The target was an EF-hand protein from Streptomyces, possibly a single domain of it. Its site comprised a helical surface and neighbouring loops, one of them rich in aspartate and glycine.

Target sequence: MPEKSIIHSKARHYYNVFHRERDGWVSETDVYTWAGRTTREFKLTPGTAPASALQRSLLEYWKRLFVPMDTDGDGVVSRDEFLAGFVSLGDKPDDYARIVTPSAKVFVATADVDGDGELDKSEFKRLFQSSFALSDEDIDVSFADIDTDSSGSISTDELRAAIRVFHSSTDPNDRGHRLLGALRS

Starting minibinder, 63 residues: QSEELIRLKMKLRKVRAQIKQVRKMKEKADSEKEKKELRAELRDLYHREAILVLEIFNAEAAQ

Folding the sequences together gives this model.
């Protein structure tokens, strides 16, 4: 059954924690409010190069990932369209890397304020709680999943790899499936 | 800037009312041609809504 697979569980969870203006669908409005929350969290000045790069990267993510899911063309992505589209893209890791990787680089770099290639749990929490509706427990689960040596820090490369696994992997043994917290049915 | 925010929020209310109206028209539409036209109109309205939401967020951040 499709709902027993890890990719289906991730699709449902992602939809549930994605900030939405309206129940039932995701829209371009939600992408701009996402960019705005993150810009505010990291004290970027609107209109400057860092704020513009972040906004543009999230719009590219919307255009490349979400817009193709809008099968009837009305400008929004329903829950059912998202679930079907996310599952479909998870079987195409090279296409998914093309769709997500450029945006993930900018997104992760936003949290790496001092540019050292490392995020502690606090920086990770700021990035992910400003982006998604995640509890402190969700953050604990996610960070532990990525921080395999329990160092209390993750590299920006490790975070980008977890983002890729979350979006594309169907192998339950990969690390990154709990990027947005525990998967719930 | 209270005056800019008021103006933007009024525009957003108008666009959201138009979205609600067009969604109701789409629910009642009988033909695929009419539904397709209404979907295109919704797509434009949702984009306009998104731009206004961004402008409001930026104006609030500047205060």
């Amino acid at each position: 059954m499709p709902e027993k697979s890890i990719i289906h569980s991730k699709a449902r969870h992602y939809y549930n924690v994605f900030h939405r203006e309206r129940d039932g669908w995701v829209s371009e409005t939600d992408v701009y409010t996402w960019a705005g929350r993150t810009t505010r969290e990291f004290k970027l000045t609107p209109g400057t190069a860092p704020a513009s790069a972040l906004q543009r990267s999230l719009l590219e993510y919307w255009k490349r990932l979400f817009v193709p899911m809008d099968t009837d063309g009305d400008g929004v992505v329903s829950r059912d369209e998202f679930l079907a589209g996310f599952v479909s893209l998870g079987d195409k890791p090279d296409d998914y890397a093309r769709i997500v990787t450029p945006s993930a680089k900018v997104f992760v770099a936003t949290a790496d304020v001092d540019g050292d290639g490392e995020l502690d749990k606090s920086e990770f929490k700021r990035l992910f709680q400003s982006s998604f509706a995640l509890s402190d427990e969700d953050i604990d689960v996610s960070f532990a999943d990525i921080d395999t040596d329990s160092s209390g820090s993750i590299s920006t490369d490790e975070l980008r790899a977890a983002i890729r696994v979350f979006h594309s992997s169907t192998d339950p043994n990969d690390r990154g499936h709990r990027l947005l917290g525990a998967l719930r049915s | 800037q209270s005056e800019e925010l008021i103006r933007l929020k009024m525009k957003l209310r108008k666009v959201r009312a138009q979205i609600k109206q067009v969604r109701k028209m789409k629910e009642k539409a009988d033909s695929e041609k009419e539904k397709k036209e209404l979907r295109a109109e919704l797509r434009d309205l949702y984009h306009r809504e998104a731009i206004l939401v961004l402008e409001i967020f930026n104006a609030e951040a500047a205060q």

All structures and binding effects described here came from computation, not experiment.

At the start, the binder's first helix formed salt bridges from Arg16 to target Glu21 and from Lys26 to target Asp74. Its second helix supplied most of the interface, running from the target's Asp72–Val76 loop along the helix bearing Glu28, Thr29 and Tyr32.

## Design 1: A50V and L54R

With A50V and L54R in the second helix, the design ranked lower than the start, and both changes were dropped. Val50 kept alanine's contacts with target Glu28, Thr29 and Tyr32, while Arg54 stayed on Tyr32 but lost leucine's contact with Gln55. Elsewhere, hydrogen bonds from binder His47 to target Glu28 and from binder Arg43 to target Asp74 disappeared. Extra bulk may have shifted the helix, though neither change could be blamed alone.

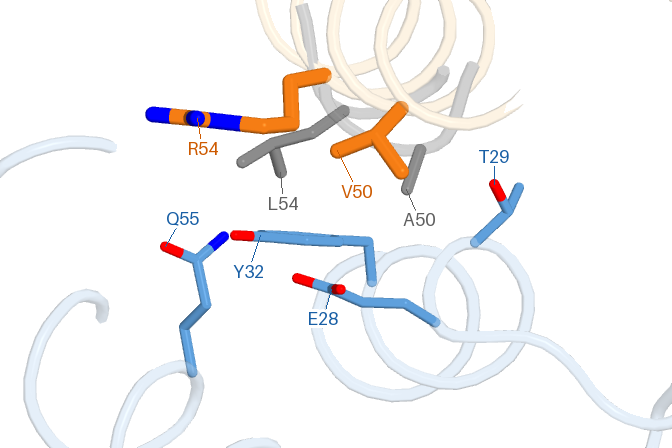
A50V and L54R beside target Glu28, Thr29, Tyr32 and Gln55, with old side chains gray, new ones orange and target residues blue. The close-ups each come from a single predicted structure, whose polar contacts are dashed; the text follows the consensus of the predictions, so the two can differ.

## Design 2: R23G and Y46H

R23G and Y46H together scored above the start, giving a new running best. In the first helix, Arg23 had rested on target Trp25, whereas glycine made no lasting contact. In the second, Tyr46 had lain against target Gly75 and Val76, and His46 now met Trp25 and Val76. Binder Phe57 also gained contacts with target Thr39 and Pro46. The smaller ring may have fitted better between the two loops, but this pair did not separate the changes.

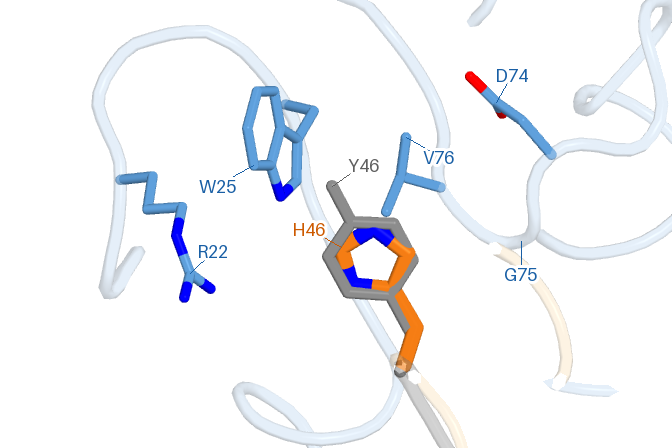
Y46H among target Arg22, Trp25, Asp74, Gly75 and Val76.

## Design 3: E49D

E49D was predicted to be tolerated, with no gain, so Glu49 stayed. At this second-helix position, aspartate preserved both the salt bridge to target Arg22 and the hydrogen bond to Thr29, although it no longer packed against Thr29. The carboxylate appeared to matter more than the length of the side chain.

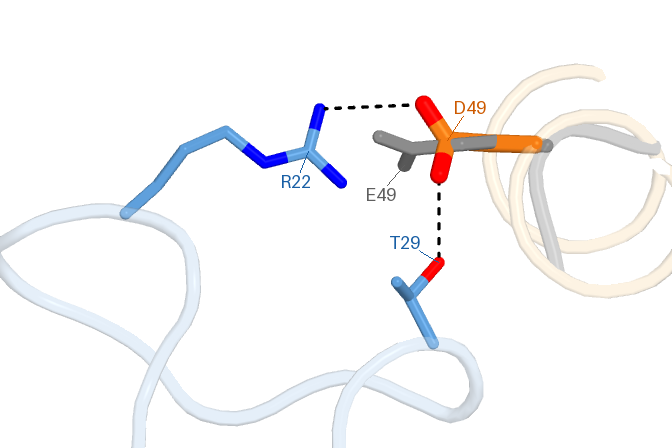
E49D with target Arg22 and Thr29.

## Design 4: R16E and R39K

The design carrying R16E and R39K ranked far lower than the running best and was discarded. Arg16 had paired with target Glu21, despite lying near the positive Arg22, and Arg39 had leaned on target Asp72 and Asp74. The altered binder could not be placed reliably, so its contacts were unknown. Repulsion between Glu16 and target Glu21 was a plausible cause, since R39K conserved its charge.

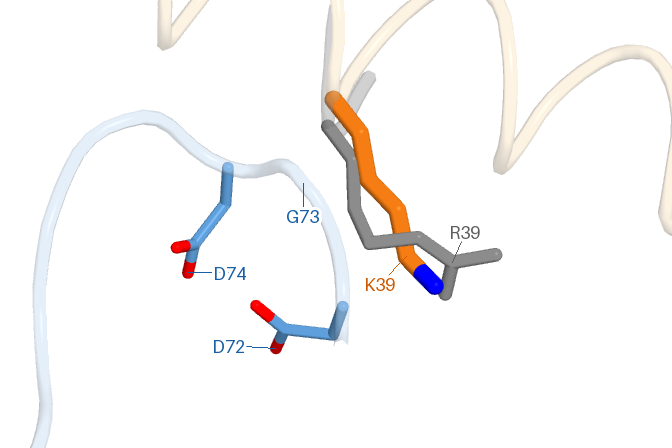
R39K near target Asp72, Gly73 and Asp74.

## Design 5: F57M

Predicted affinity was higher with F57M, which joined the running best. Late in the second helix, Phe57 had touched target Gly36, Thr39, Arg40 and Pro46; methionine settled on Tyr32 and Thr33 instead. A flexible side chain may have suited this helical surface better than a rigid ring. The gain came even though binder Glu49 lost its contacts with target Thr29.

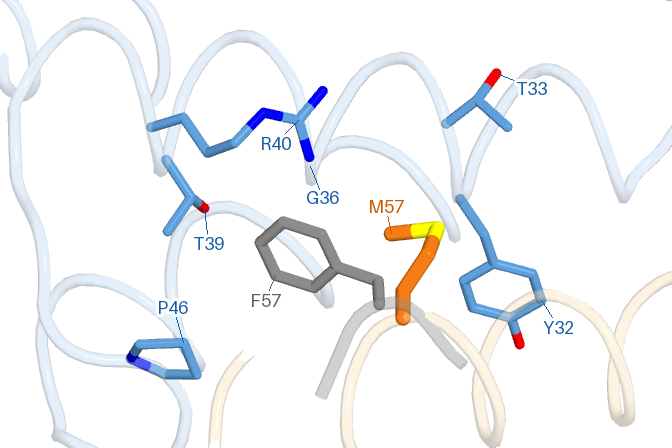
F57M alongside target Tyr32, Thr33, Gly36, Thr39, Arg40 and Pro46.

## Design 6: E49K

E49K was predicted to be severely damaging and was not kept. Glutamate's salt bridge to target Arg22 gave way to a lysine bridge to Glu21 and packing on Thr29. Although some contacts formed elsewhere, binder His46 left target Trp25 and binder Met57 left target Tyr32. The new ion pair apparently could not make up for putting a positive charge where Arg22 had had an acidic partner.

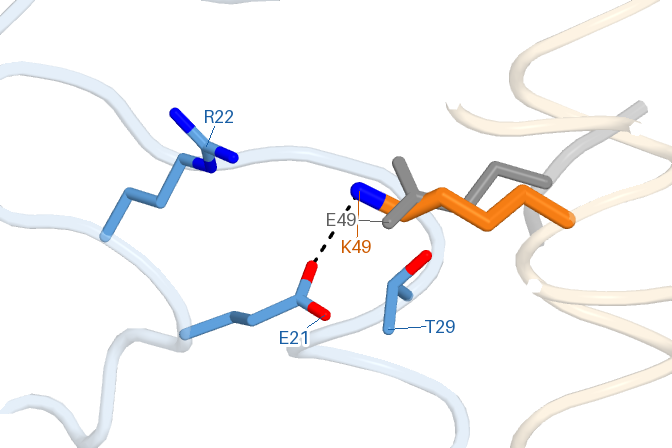
E49K with target Glu21, Arg22 and Thr29.

## Design 7: L54N

L54N was superior by the score and was carried into the running best. Leucine had lain against target Tyr32; asparagine held that contact and added a hydrogen bond to target Gln55. A compact amide seemed well matched to a spot bordered by both an aromatic ring and a polar side chain. The longer arginine in design 1 had made no such bond.

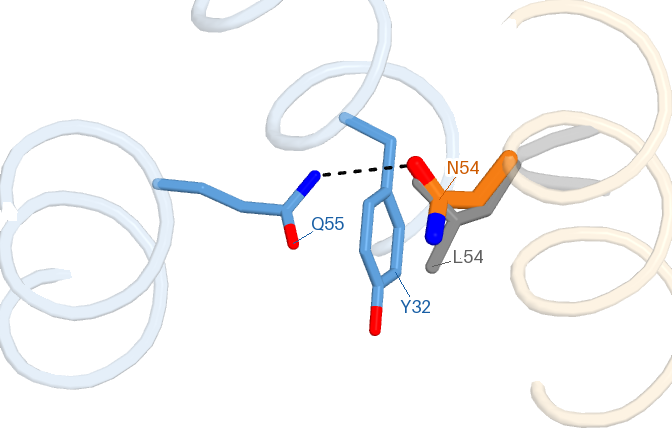
L54N beside target Tyr32 and Gln55.

## Design 8: R39K

On its own, R39K ranked level with the running best, and Arg39 remained. Lysine covered target Asp72 and Asp74 as arginine had, and added a salt bridge to Asp72. That bridge brought no predicted benefit, perhaps because water competes well for ion pairs on a protein surface. The result also pointed to R16E as the likely source of the damage in design 4.

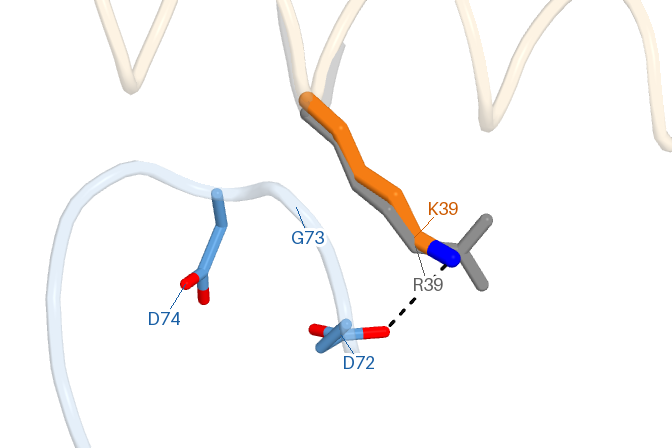
R39K at the target loop containing Asp72, Gly73 and Asp74.

## Design 9: E49W

E49W scored below the running best and was set aside. Tryptophan gave up the salt bridge to target Arg22, hydrogen-bonded to Glu21 and pressed against Glu21 and Thr29. Binder Arg16 lost its bridge to target Glu21, and binder Ala50 lost its backbone hydrogen bond to target Thr29. Taken with the aspartate and lysine results, this suggested that position 49 needed a negative charge, which added bulk could not replace.

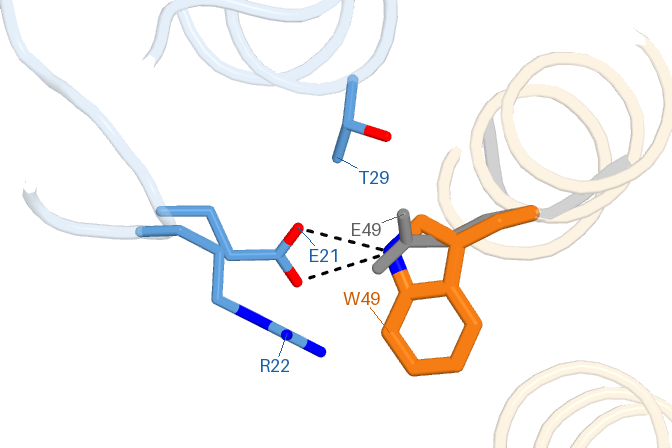
E49W near target Glu21, Arg22 and Thr29.

## Design 10: A61W

A61W left predicted affinity essentially unchanged and was not adopted. Near the binder's C-terminus, alanine had only grazed target Pro46, whereas tryptophan spread across Arg40, Leu44, Thr45 and Pro46. The contacts did not explain why this larger footprint earned nothing.

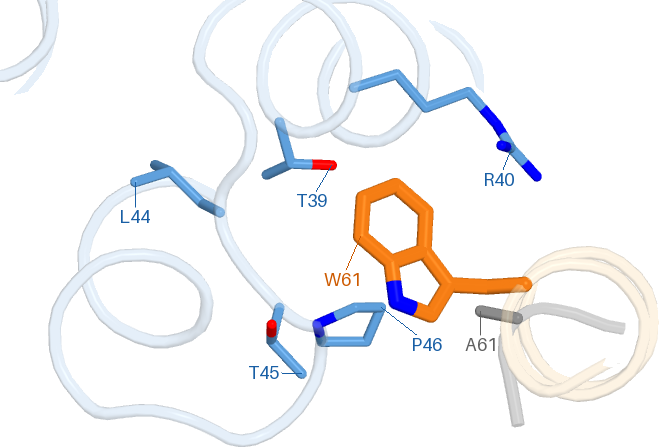
A61W with target Thr39, Arg40, Leu44, Thr45 and Pro46.

## Design 11: G23R

G23R, a return to the starting residue, scored about the same as the running best, which kept Gly23. Where glycine had had no stable partner, arginine regained target Trp25 and formed a salt bridge to Asp74. Binder Lys26 also paired with target Asp72. Since either residue served at position 23, Y46H was probably the useful change in design 2, although the binder had since changed elsewhere.

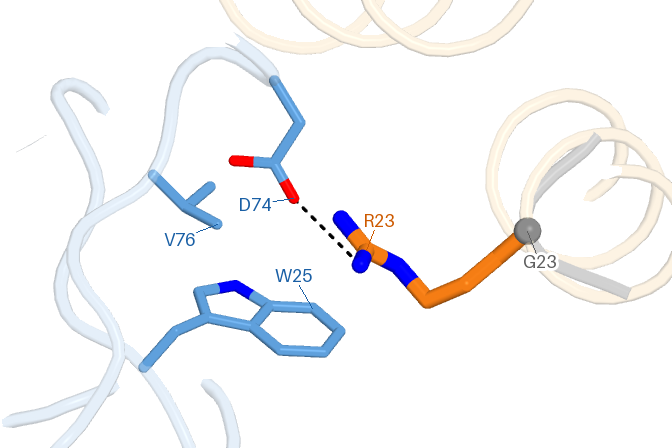
G23R beside target Trp25, Asp74 and Val76.

## Design 12: I51L and A61W

Combining I51L with A61W was predicted to be tolerated but not advantageous, and neither was retained. Leucine sat on target Tyr32 as isoleucine had, a conservative exchange of hydrophobic side chains. Trp61 again replaced a glancing contact with broad packing, this time including target Lys43. Extra coverage at this end of the site still appeared to count for little.

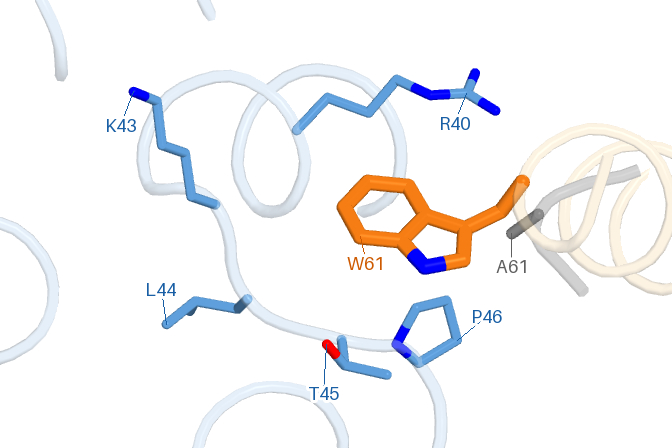
A61W alongside target Arg40, Lys43, Leu44, Thr45 and Pro46.

## Design 13: R39K and M57Q

R39K with M57Q ranked neither higher nor lower, leaving the running best as it was. Lys39 kept the contacts with target Asp72 and Asp74. Gln57 traded methionine's packing on target Tyr32 and Thr33 for a hydrogen bond to the Tyr32 backbone, while binder Asn54 lost its bond to target Gln55. These shifts may have offset each other, or the Gln55 bond may not have been the whole reason for asparagine's advantage.

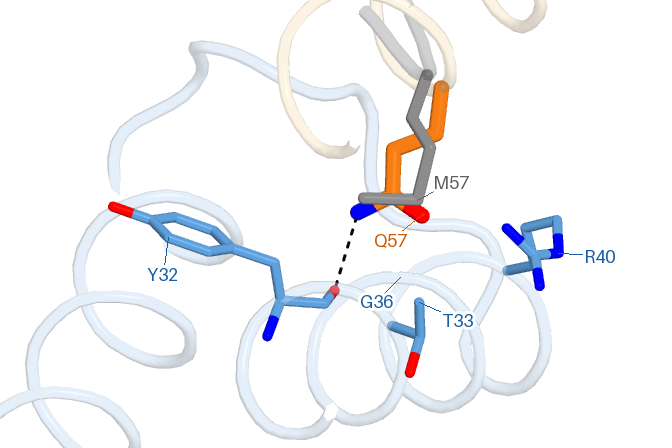
M57Q among target Tyr32, Thr33, Gly36 and Arg40.

## Design 14: A62F

By the score, A62F was equivalent to the running best, so alanine stayed. Ala62, the binder's penultimate residue, had made no persistent contact, and phenylalanine merely brushed target Pro46. The position seemed too peripheral for a large ring to help.

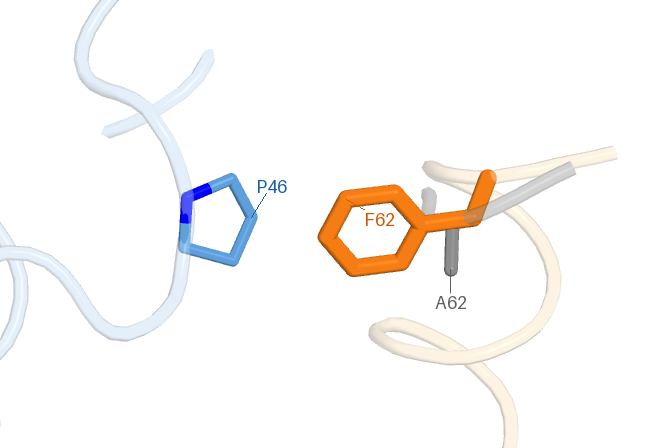
A62F with target Pro46.

## Design 15: A59V

A59V made no appreciable difference to predicted affinity and was not carried forward. Neither alanine nor valine engaged the target from this position late in the second helix, consistent with the neutral result.

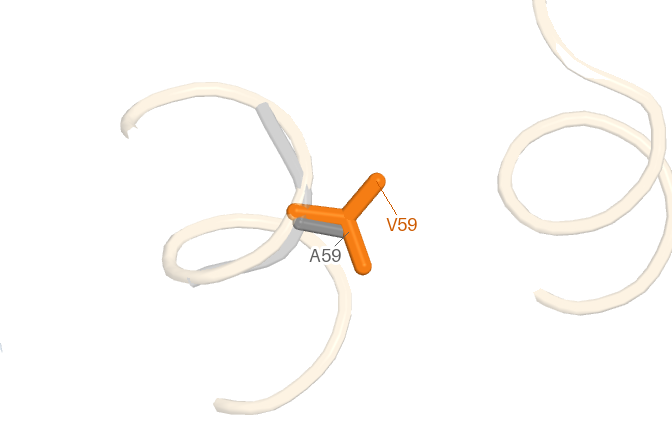
A59V, with no target residue near enough to be drawn.

## The final design

Design 7 was the best overall, carrying R23G, Y46H, L54N and F57M. It ranked far higher than the start, and its interface was predicted with confidence.

Final sequence: QSEELIRLKMKLRKVRAQIKQVGKMKEKADSEKEKKELRAELRDLHHREAILVNEIMNAEAAQ

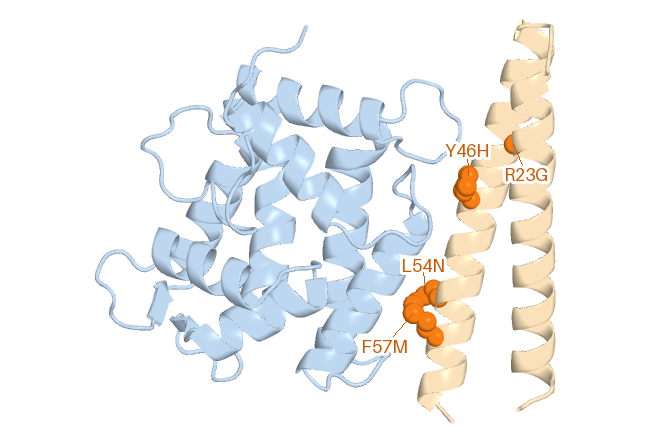
The final complex, with the target pale blue, the binder pale orange and side chains that differ from the start as orange spheres.

## What the predictions favored

The predictions favored a second helix laid closely along target Glu28, Thr29 and Tyr32 through binder His47, Ala50, Ile51 and Val53, with binder Lys26, Arg39 and Arg43 meeting the acidic loop. Of these, positions 26, 43, 47 and 53 were never varied. The gains came with modest side chains: probably histidine at 46 against target Trp25 and Val76, a small amide at 54 near target Gln55, and flexible methionine at 57, where glutamine also appeared acceptable.

The clearest preference was for an acid at binder position 49 facing target Arg22, and probably for arginine at 16 facing target Glu21. The predictions argued against reversing those charges, placing tryptophan at 49, or enlarging positions 50 and 54 together. Larger side chains at 23, 59, 61 and 62 brought no predicted advantage, even when they added contacts.